The target is the copper chaperone CopZ from Acholeplasma laidlawii.

Target sequence: MKHENLSVKGMTCASCVASVEKATAKLDGITNVNVNLTTEKLTFDYDMDKVSIEDVKKAVKAVGYEVLTETETADEHQLRKEQENITYF

Starting minibinder sequence: SNLEDVKAKAFDELVKVVEDNAKDGILDPKALKKAFKEAKDIAVKILKDNGVDDDNIKLAAKLIDADAEAMKGKTMSKEKLAAIFRATLDNLN

Structure prediction before any mutation:
């Protein structure tokens, strides 16, 4: 079992967190799924023989959220959350 | 499935709640609070009227309440609120 910590864009609500947790936990070989809404971090343990990080990324995208490929700074994270709470699309 | 059809029906009605409370595509904090309350009442009614089990109805109500509290005092686009309600309904099994 390996431990992973991924940044997920767009988890701005309790329903959003629940959807990401559910989608991740459905994958065979995944355990200890947790999402932190404040930091937007998805954490889990996985069996490399059963599941890949790419499988997790696909599952998260399928429910409408995106795993970030690079770490954003605390300032960038805060700005993005504020923009997600206002009209800009 | 029958549940998926009911979820789709509920979502269509929640979109109407969002549209009815938005002004120029925006919900201010007062409109947002009102939209969450109306959405909860409507979702629970549709789910009950269509024979959805109590656990799913309680889950929908719980998530709407949690989202309402998390978004308290915020301004939000109608598109974002509709996405939140879609996520709520997608959690039902």
């Amino acid at each position: 079992m390996k431990h992973e910590n991924l940044s997920v864009k767009g988890m701005t609500c309790a329903s959003c967190v629940a959807s990401v947790e559910k989608a991740t936990a459905k994958l065979d070989g995944i355990t200890n799924v947790n999402v932190n809404l404040t930091t937007e971090k998805l954490t889990f343990d996985y069996d490399m023989d059963k599941v890949s990080i790419e499988d997790v990324k696909k599952a998260v995208k399928a429910v409408g959220y995106e795993v970030l490929t690079e770490t954003e700074t605390a300032d960038e994270h805060q700005l993005r959350k504020e923009q997600e709470n206002i009209t800009y699309f | 499935s029958n549940l998926e059809d009911v979820k789709a029906k509920a979502f269509d009605e929640l979109v109407k709640v969002v549209e009815d409370n938005a002004k120029d595509g925006i919900l201010d904090p007062k409109a947002l609070k009102k939209a969450f309350k109306e959405a909860k009442d409507i979702a629970v009614k549709i789910l009950k009227d269509n024979g959805v089990d109590d656990d799913n109805i309680k889950l929908a109500a719980k998530l709407i309440d949690a989202d309402a509290e998390a978004m308290k005092g915020k301004t939000m686009s109608k598109e974002k609120l509709a996405a939140i309600f879609r996520a709520t309904l997608d959690n039902l099994n």

All structures and effects on binding described here are computed predictions, untested by experiment.

## Design 1

What does A66R+K80R do to the starting binder? A66 sits in helix 3 and K80 in helix 4, and their contacts are unknown because the starting binder cannot be reliably placed on CopZ.

Result: The design is predicted to bind worse, and the starting sequence remains the baseline. Its placement is also uncertain, so contacts cannot explain the loss.

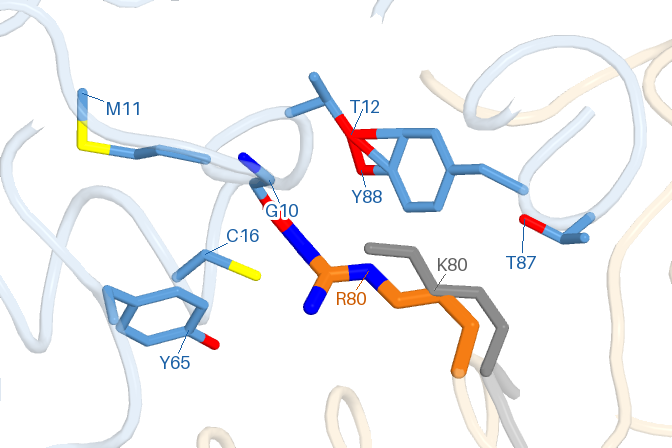
Binder change K80R is shown with target G10, M11, T12, C16 and Y65, the old side chain in gray, the new one in orange and target residues in blue. Here and below, any dashes link polar atoms that lie close in one sampled model; a bond that most other predictions lack is treated as absent in the text.

## Design 2

How does M71Q+A87V fare? These changes also fall in helices 3 and 4, at binder positions with no contacts yet defined.

Result: It comes out far ahead in the prediction and becomes the baseline. The binder now has a defined position, with Q71 hydrogen bonding to the backbone of target T12 and V87 resting against target S15. Glutamine offers a hydrogen bond donor that methionine lacks, and valine offers more packing surface than alanine. Either or both may account for the gain.

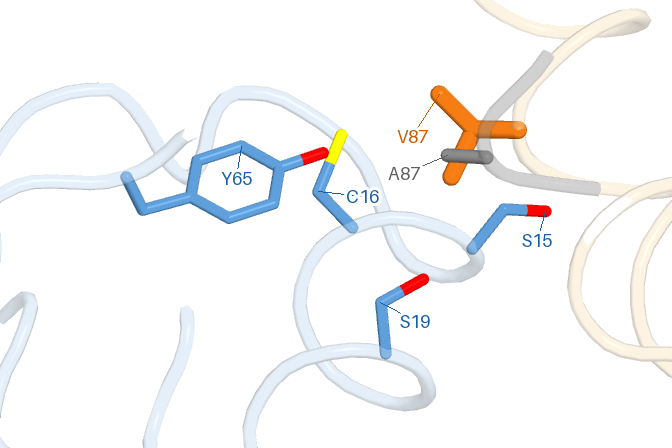
Binder change A87V is shown with target S15, C16, S19 and Y65.

## Design 3

What follows from A70V+K80D+N93E? In the baseline, A70 in helix 3 grazes target L37, K80 hydrogen bonds to target T12, and the terminal N93 hydrogen bonds to target K22.

Result: The changes are expected to enhance affinity, and all three are carried forward. V70 packs against target L37, E93 forms salt bridges with target K22 and K26, and the unchanged D67 gains contact with target C13. D80 has no lasting contact. Added hydrophobic packing and charge pairing probably outweigh the lost hydrogen bonds, though their shares cannot be separated.

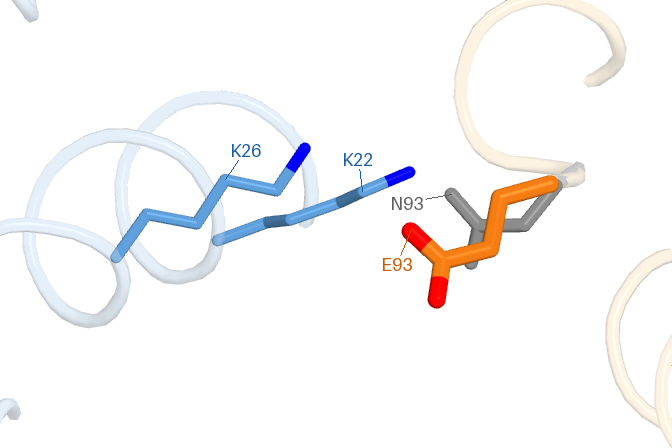
Binder change N93E is shown with target K22 and K26.

## Design 4

What happens with L63E+N91Q+L92V? Binder L63 in helix 3 and N91 in helix 4 both lie against target A18. N91 also hydrogen bonds with target S15, S19 and K22, while L92 in the binder's tail only brushes K22.

Result: This design is expected to be a much weaker binder, and the baseline stands. No reliable complex emerges. A charge beside the methyl group of target A18, or a longer amide that misaligns the hydrogen bonds, could be responsible.

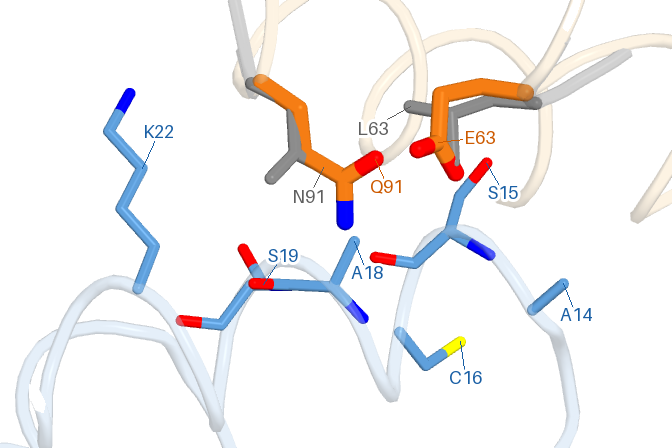
Binder changes N91Q and L63E are overlaid on the baseline pose, with target A14, S15, A18, S19 and K22.

## Design 5

How does helix 3 respond to D67Q+V70L? Binder D67 sits against target C13 and A14 and hydrogen bonds to the backbone of A14 and S15, as well as the S15 side chain. V70 contacts target L37.

Result: The pair is far inferior by the score and is dropped. The binding position becomes uncertain. Aspartate plausibly suits the exposed backbone NH groups at the start of the target helix better than a longer, neutral glutamine does, although the larger leucine may also interfere.

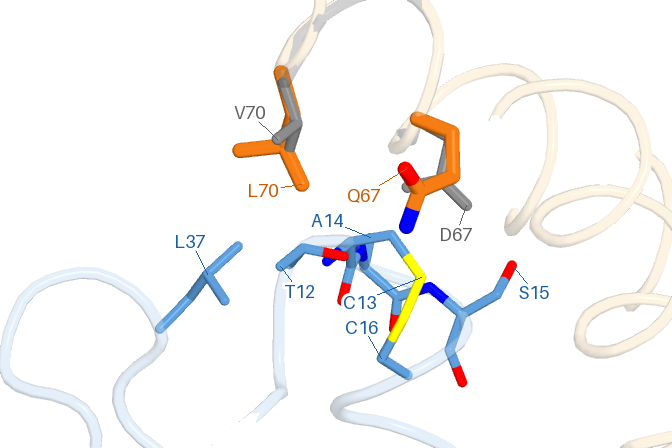
Binder changes D67Q and V70L are overlaid on the baseline pose, with target C13, A14, S15 and L37.

## Design 6

What is the effect of Q71N+E93Q? Binder Q71 hydrogen bonds to the backbone of target T12, and E93 pairs with target K22 and K26.

Result: The changes are expected to reduce affinity sharply, so neither is kept. N71 has no persistent contact, and Q93 leans on target K22 without the salt bridges. Asparagine seems too short to reach the backbone, and glutamine keeps the shape of glutamate but lacks its charge.

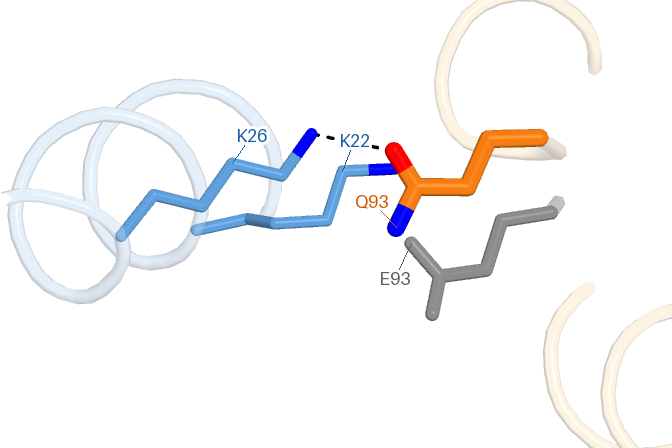
Binder change E93Q is shown with target K22 and K26.

## Design 7

What about Q71N+I84A? Alongside the hydrogen bond from Q71 to target T12, this involves I84 in helix 4, which rests on target C13.

Result: The design falls far behind the baseline in the prediction, with no dependable placement. Shortening both side chains may loosen the hold on the target loop carrying T12 and C13. Design 6 shares Q71N, so the cost of I84A itself is unclear.

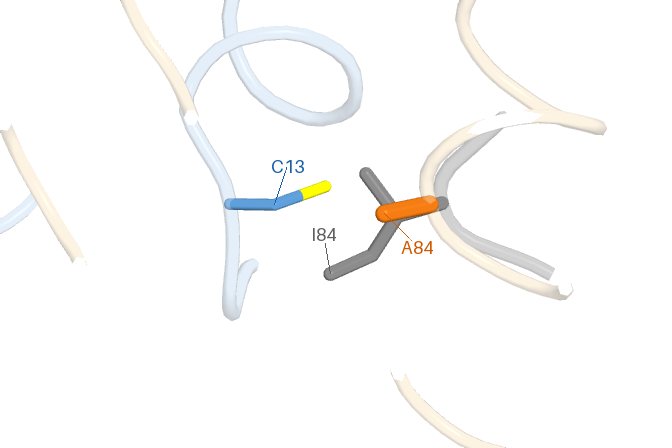
Binder change I84A is shown with target C13.

## Design 8

How does L63S+D67N compare with the baseline? Binder L63 covers target A18, and D67 engages target C13, A14 and S15.

Result: It is predicted to bind much worse and is set aside. The model cannot settle on a complex. Serine gives up most of leucine's nonpolar surface, and asparagine replaces an acceptor oxygen with a donor group, probably a poor match for backbone NH groups.

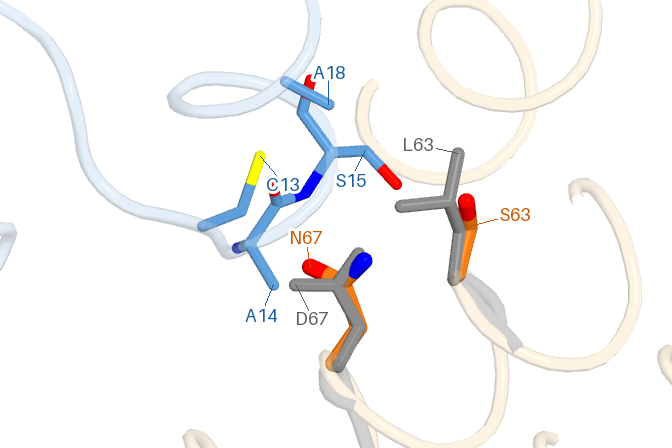
Binder changes D67N and L63S are overlaid on the baseline pose, with target C13, A14, S15 and A18.

## Design 9

Where does L63N+Q71T lead? These helix 3 residues meet target A18 and the backbone of target T12, respectively.

Result: A much weaker binder is expected, leaving the baseline as it is. No contacts can be assigned with confidence. Asparagine is probably too polar to replace leucine, and threonine, like asparagine before it at binder position 71, may lack the reach of glutamine.

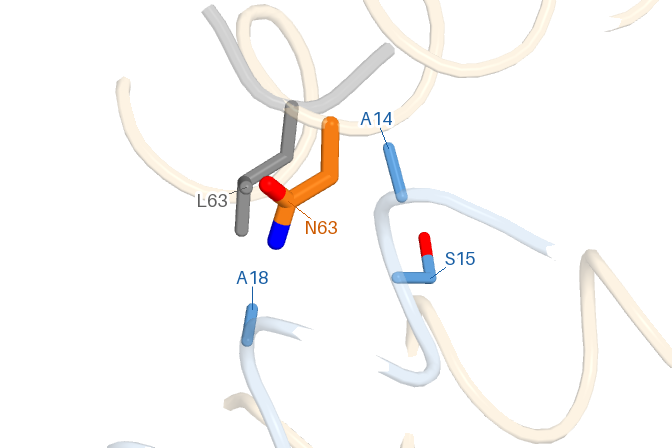
Binder change L63N is shown with target A14, S15 and A18.

## Design 10

What does V70A+V87Q+N91D do? V70 touches target L37, V87 touches target S15, and N91 contacts target S15, A18, S19 and K22.

Result: By the score this design is far inferior, and it is discarded. It has no trustworthy binding position. Both valines gained earlier are gone, and aspartate lacks the side-chain donor of asparagine, so lost packing and lost hydrogen bonding are both plausible causes.

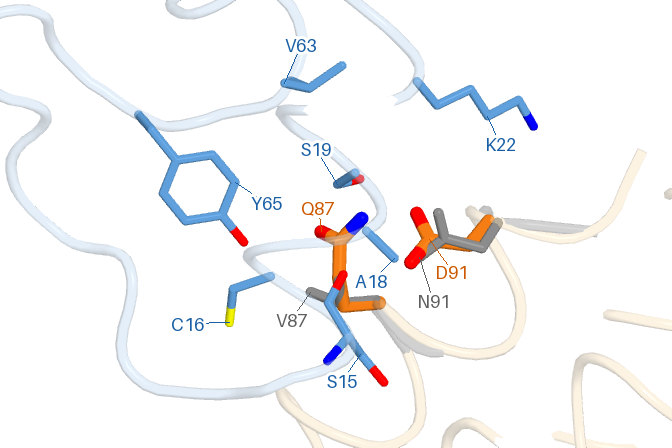
Binder changes N91D and V87Q are overlaid on the baseline pose, with target S15, C16, A18, S19, K22 and Y65.

## Design 11

How does D67N+D90N turn out? Binder D67 hydrogen bonds to target A14 and S15, whereas D90 in helix 4 only skims target K22.

Result: Affinity is expected to drop greatly, and the baseline is retained. The binder's placement is unresolved. As in design 8, D67N may disturb the hydrogen bonds at the start of the target helix, but removing a negative charge near target K22 could also contribute.

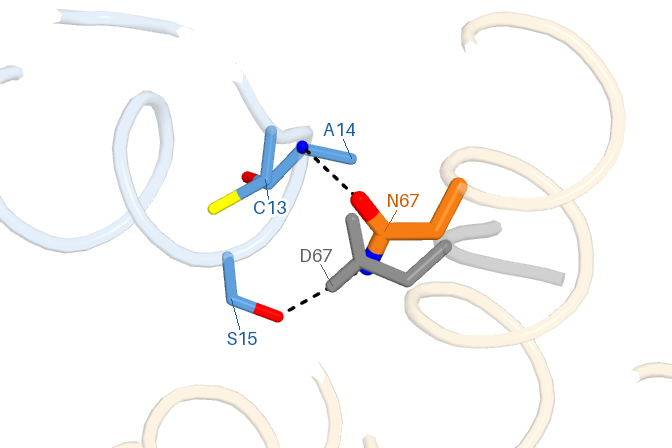
Binder change D67N is shown with target C13, A14 and S15.

## Design 12

What comes of L63M+E93F? Binder L63 lies against target A18, and E93 forms salt bridges with target K22 and K26.

Result: The prediction puts it far behind, with no clear binding arrangement, and neither change is kept. Phenylalanine cannot form salt bridges with the lysines, which is a likely cost. Methionine remains hydrophobic, but this pairing cannot show whether it is tolerated.

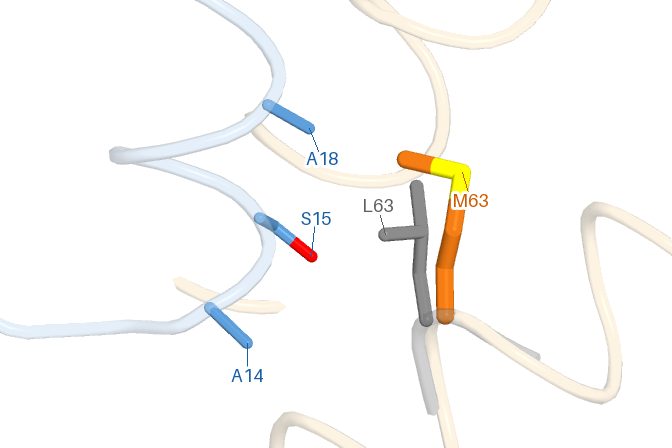
Binder change L63M is overlaid on the baseline pose, with target A14, S15 and A18.

## Design 13

What is the effect of A61V+D90E? Binder A61 in helix 3 has no regular contact with CopZ, and D90 makes only glancing contact with target K22.

Result: The design is predicted to bind better and becomes the baseline. V61 still has no regular contact, and E90 still only grazes target K22, so the contacts do not explain the gain. Better packing within the binder or glutamate's greater preference for helices might play a part.

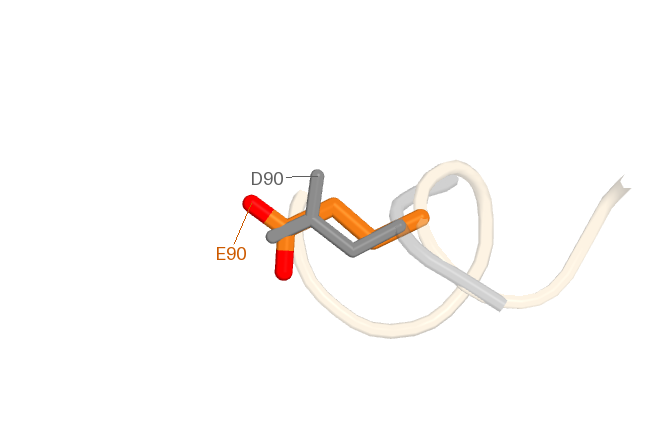
Binder change D90E is shown, with no target residue near enough to draw.

## Design 14

How does helix 4 respond to I84A+N91A? Binder I84 contacts target C13, while N91 lies against target A18 and hydrogen bonds with S15, S19 and K22.

Result: The pair is expected to reduce affinity greatly and is not adopted. The binder takes a different position, in which A84 meets target S15 and A91 has no stable partner. The shift suggests that one or both original side chains help hold the binder in register.

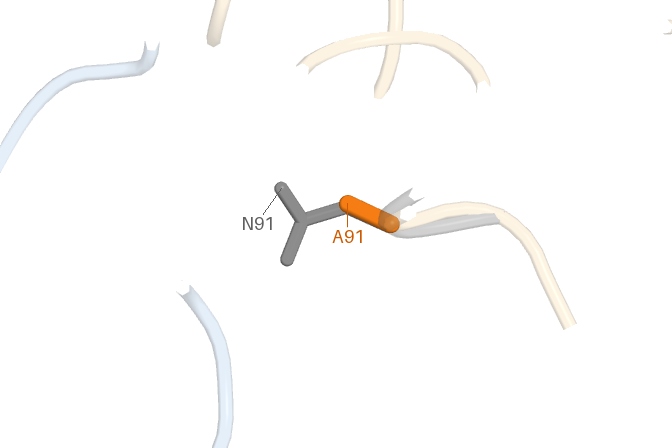
Binder change N91A is shown with the baseline binder overlaid on the new pose and no target residue near enough to draw.

## Design 15

What happens with L63T+V70W? In the baseline, L63 packs against target A18 and V70 against target L37.

Result: This design is far inferior by the score, so the baseline holds. W70 reaches target L37 and T38, but T63 only brushes target A14, S15 and A18. Binder N91 loses its contact with A18 and trades its hydrogen bond to target S19 for simple packing. A smaller residue at one site and a bulky one at the other may tilt the interface.

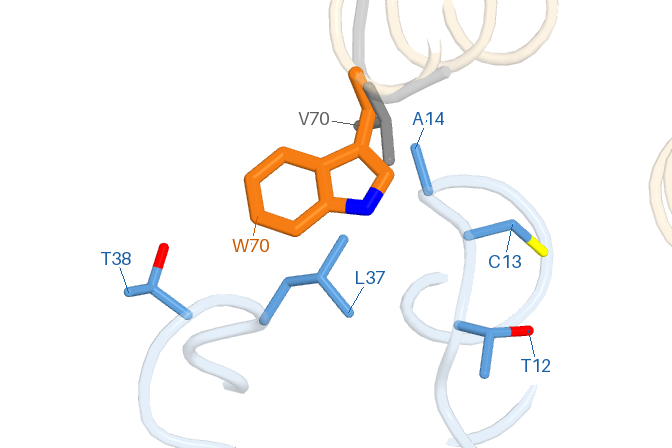
Binder change V70W is shown with target T12, C13, A14, L37 and T38.

## Design 16

How does A66P+D67E+N91H fare? Binder A66 lightly touches target A14, D67 hydrogen bonds to target A14 and S15, and N91 contacts target S15, A18, S19 and K22.

Result: It is predicted to bind far worse and is not kept. No credible complex is found. Proline probably disrupts helix 3, while glutamate and histidine may be too large to reproduce the original hydrogen bonds.

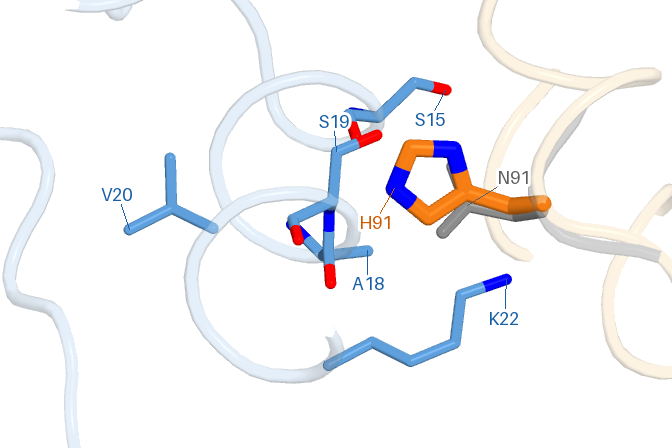
Binder change N91H is overlaid on the baseline pose, with target S15, A18, S19, V20 and K22.

## What the predictions favor

Design 13 is the best overall, carrying A61V+A70V+M71Q+K80D+A87V+D90E+N93E. It is expected to be a much stronger binder than the starting sequence, and its interface is modelled with confidence.

Final sequence: SNLEDVKAKAFDELVKVVEDNAKDGILDPKALKKAFKEAKDIAVKILKDNGVDDDNIKLAVKLIDADAEVQKGKTMSKEDLAAIFRVTLENLE

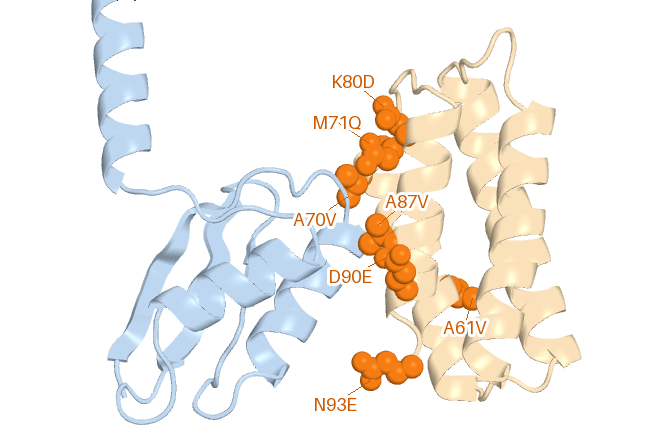
The final complex is shown with the target in pale blue, the binder in pale orange and side chains that differ from the start as orange spheres.

The predictions favor a binder with closely fitted polar groups around the target helix that begins at A14. Binder D67 supplies a short, negatively charged acceptor for target A14 and S15, and T88 adds a hydrogen bond to S15. Binder N91 provides a compact amide for target S15 and S19, while Q71 provides a longer one that reaches the backbone of target T12.

Around these, the favored side chains are aliphatic and moderate in size: binder L63 against target A18, V70 against L37, I84 against C13 and V87 against S15. At the binder's end, an acidic E93 complements target K22 and K26.

The predictions disfavor designs that neutralize or lengthen binder D67, shorten Q71, replace N91, trim I84, make position 63 polar, enlarge V70 or remove the charge of E93. Each of these changes is tried only in combination with others, so its individual cost remains an inference.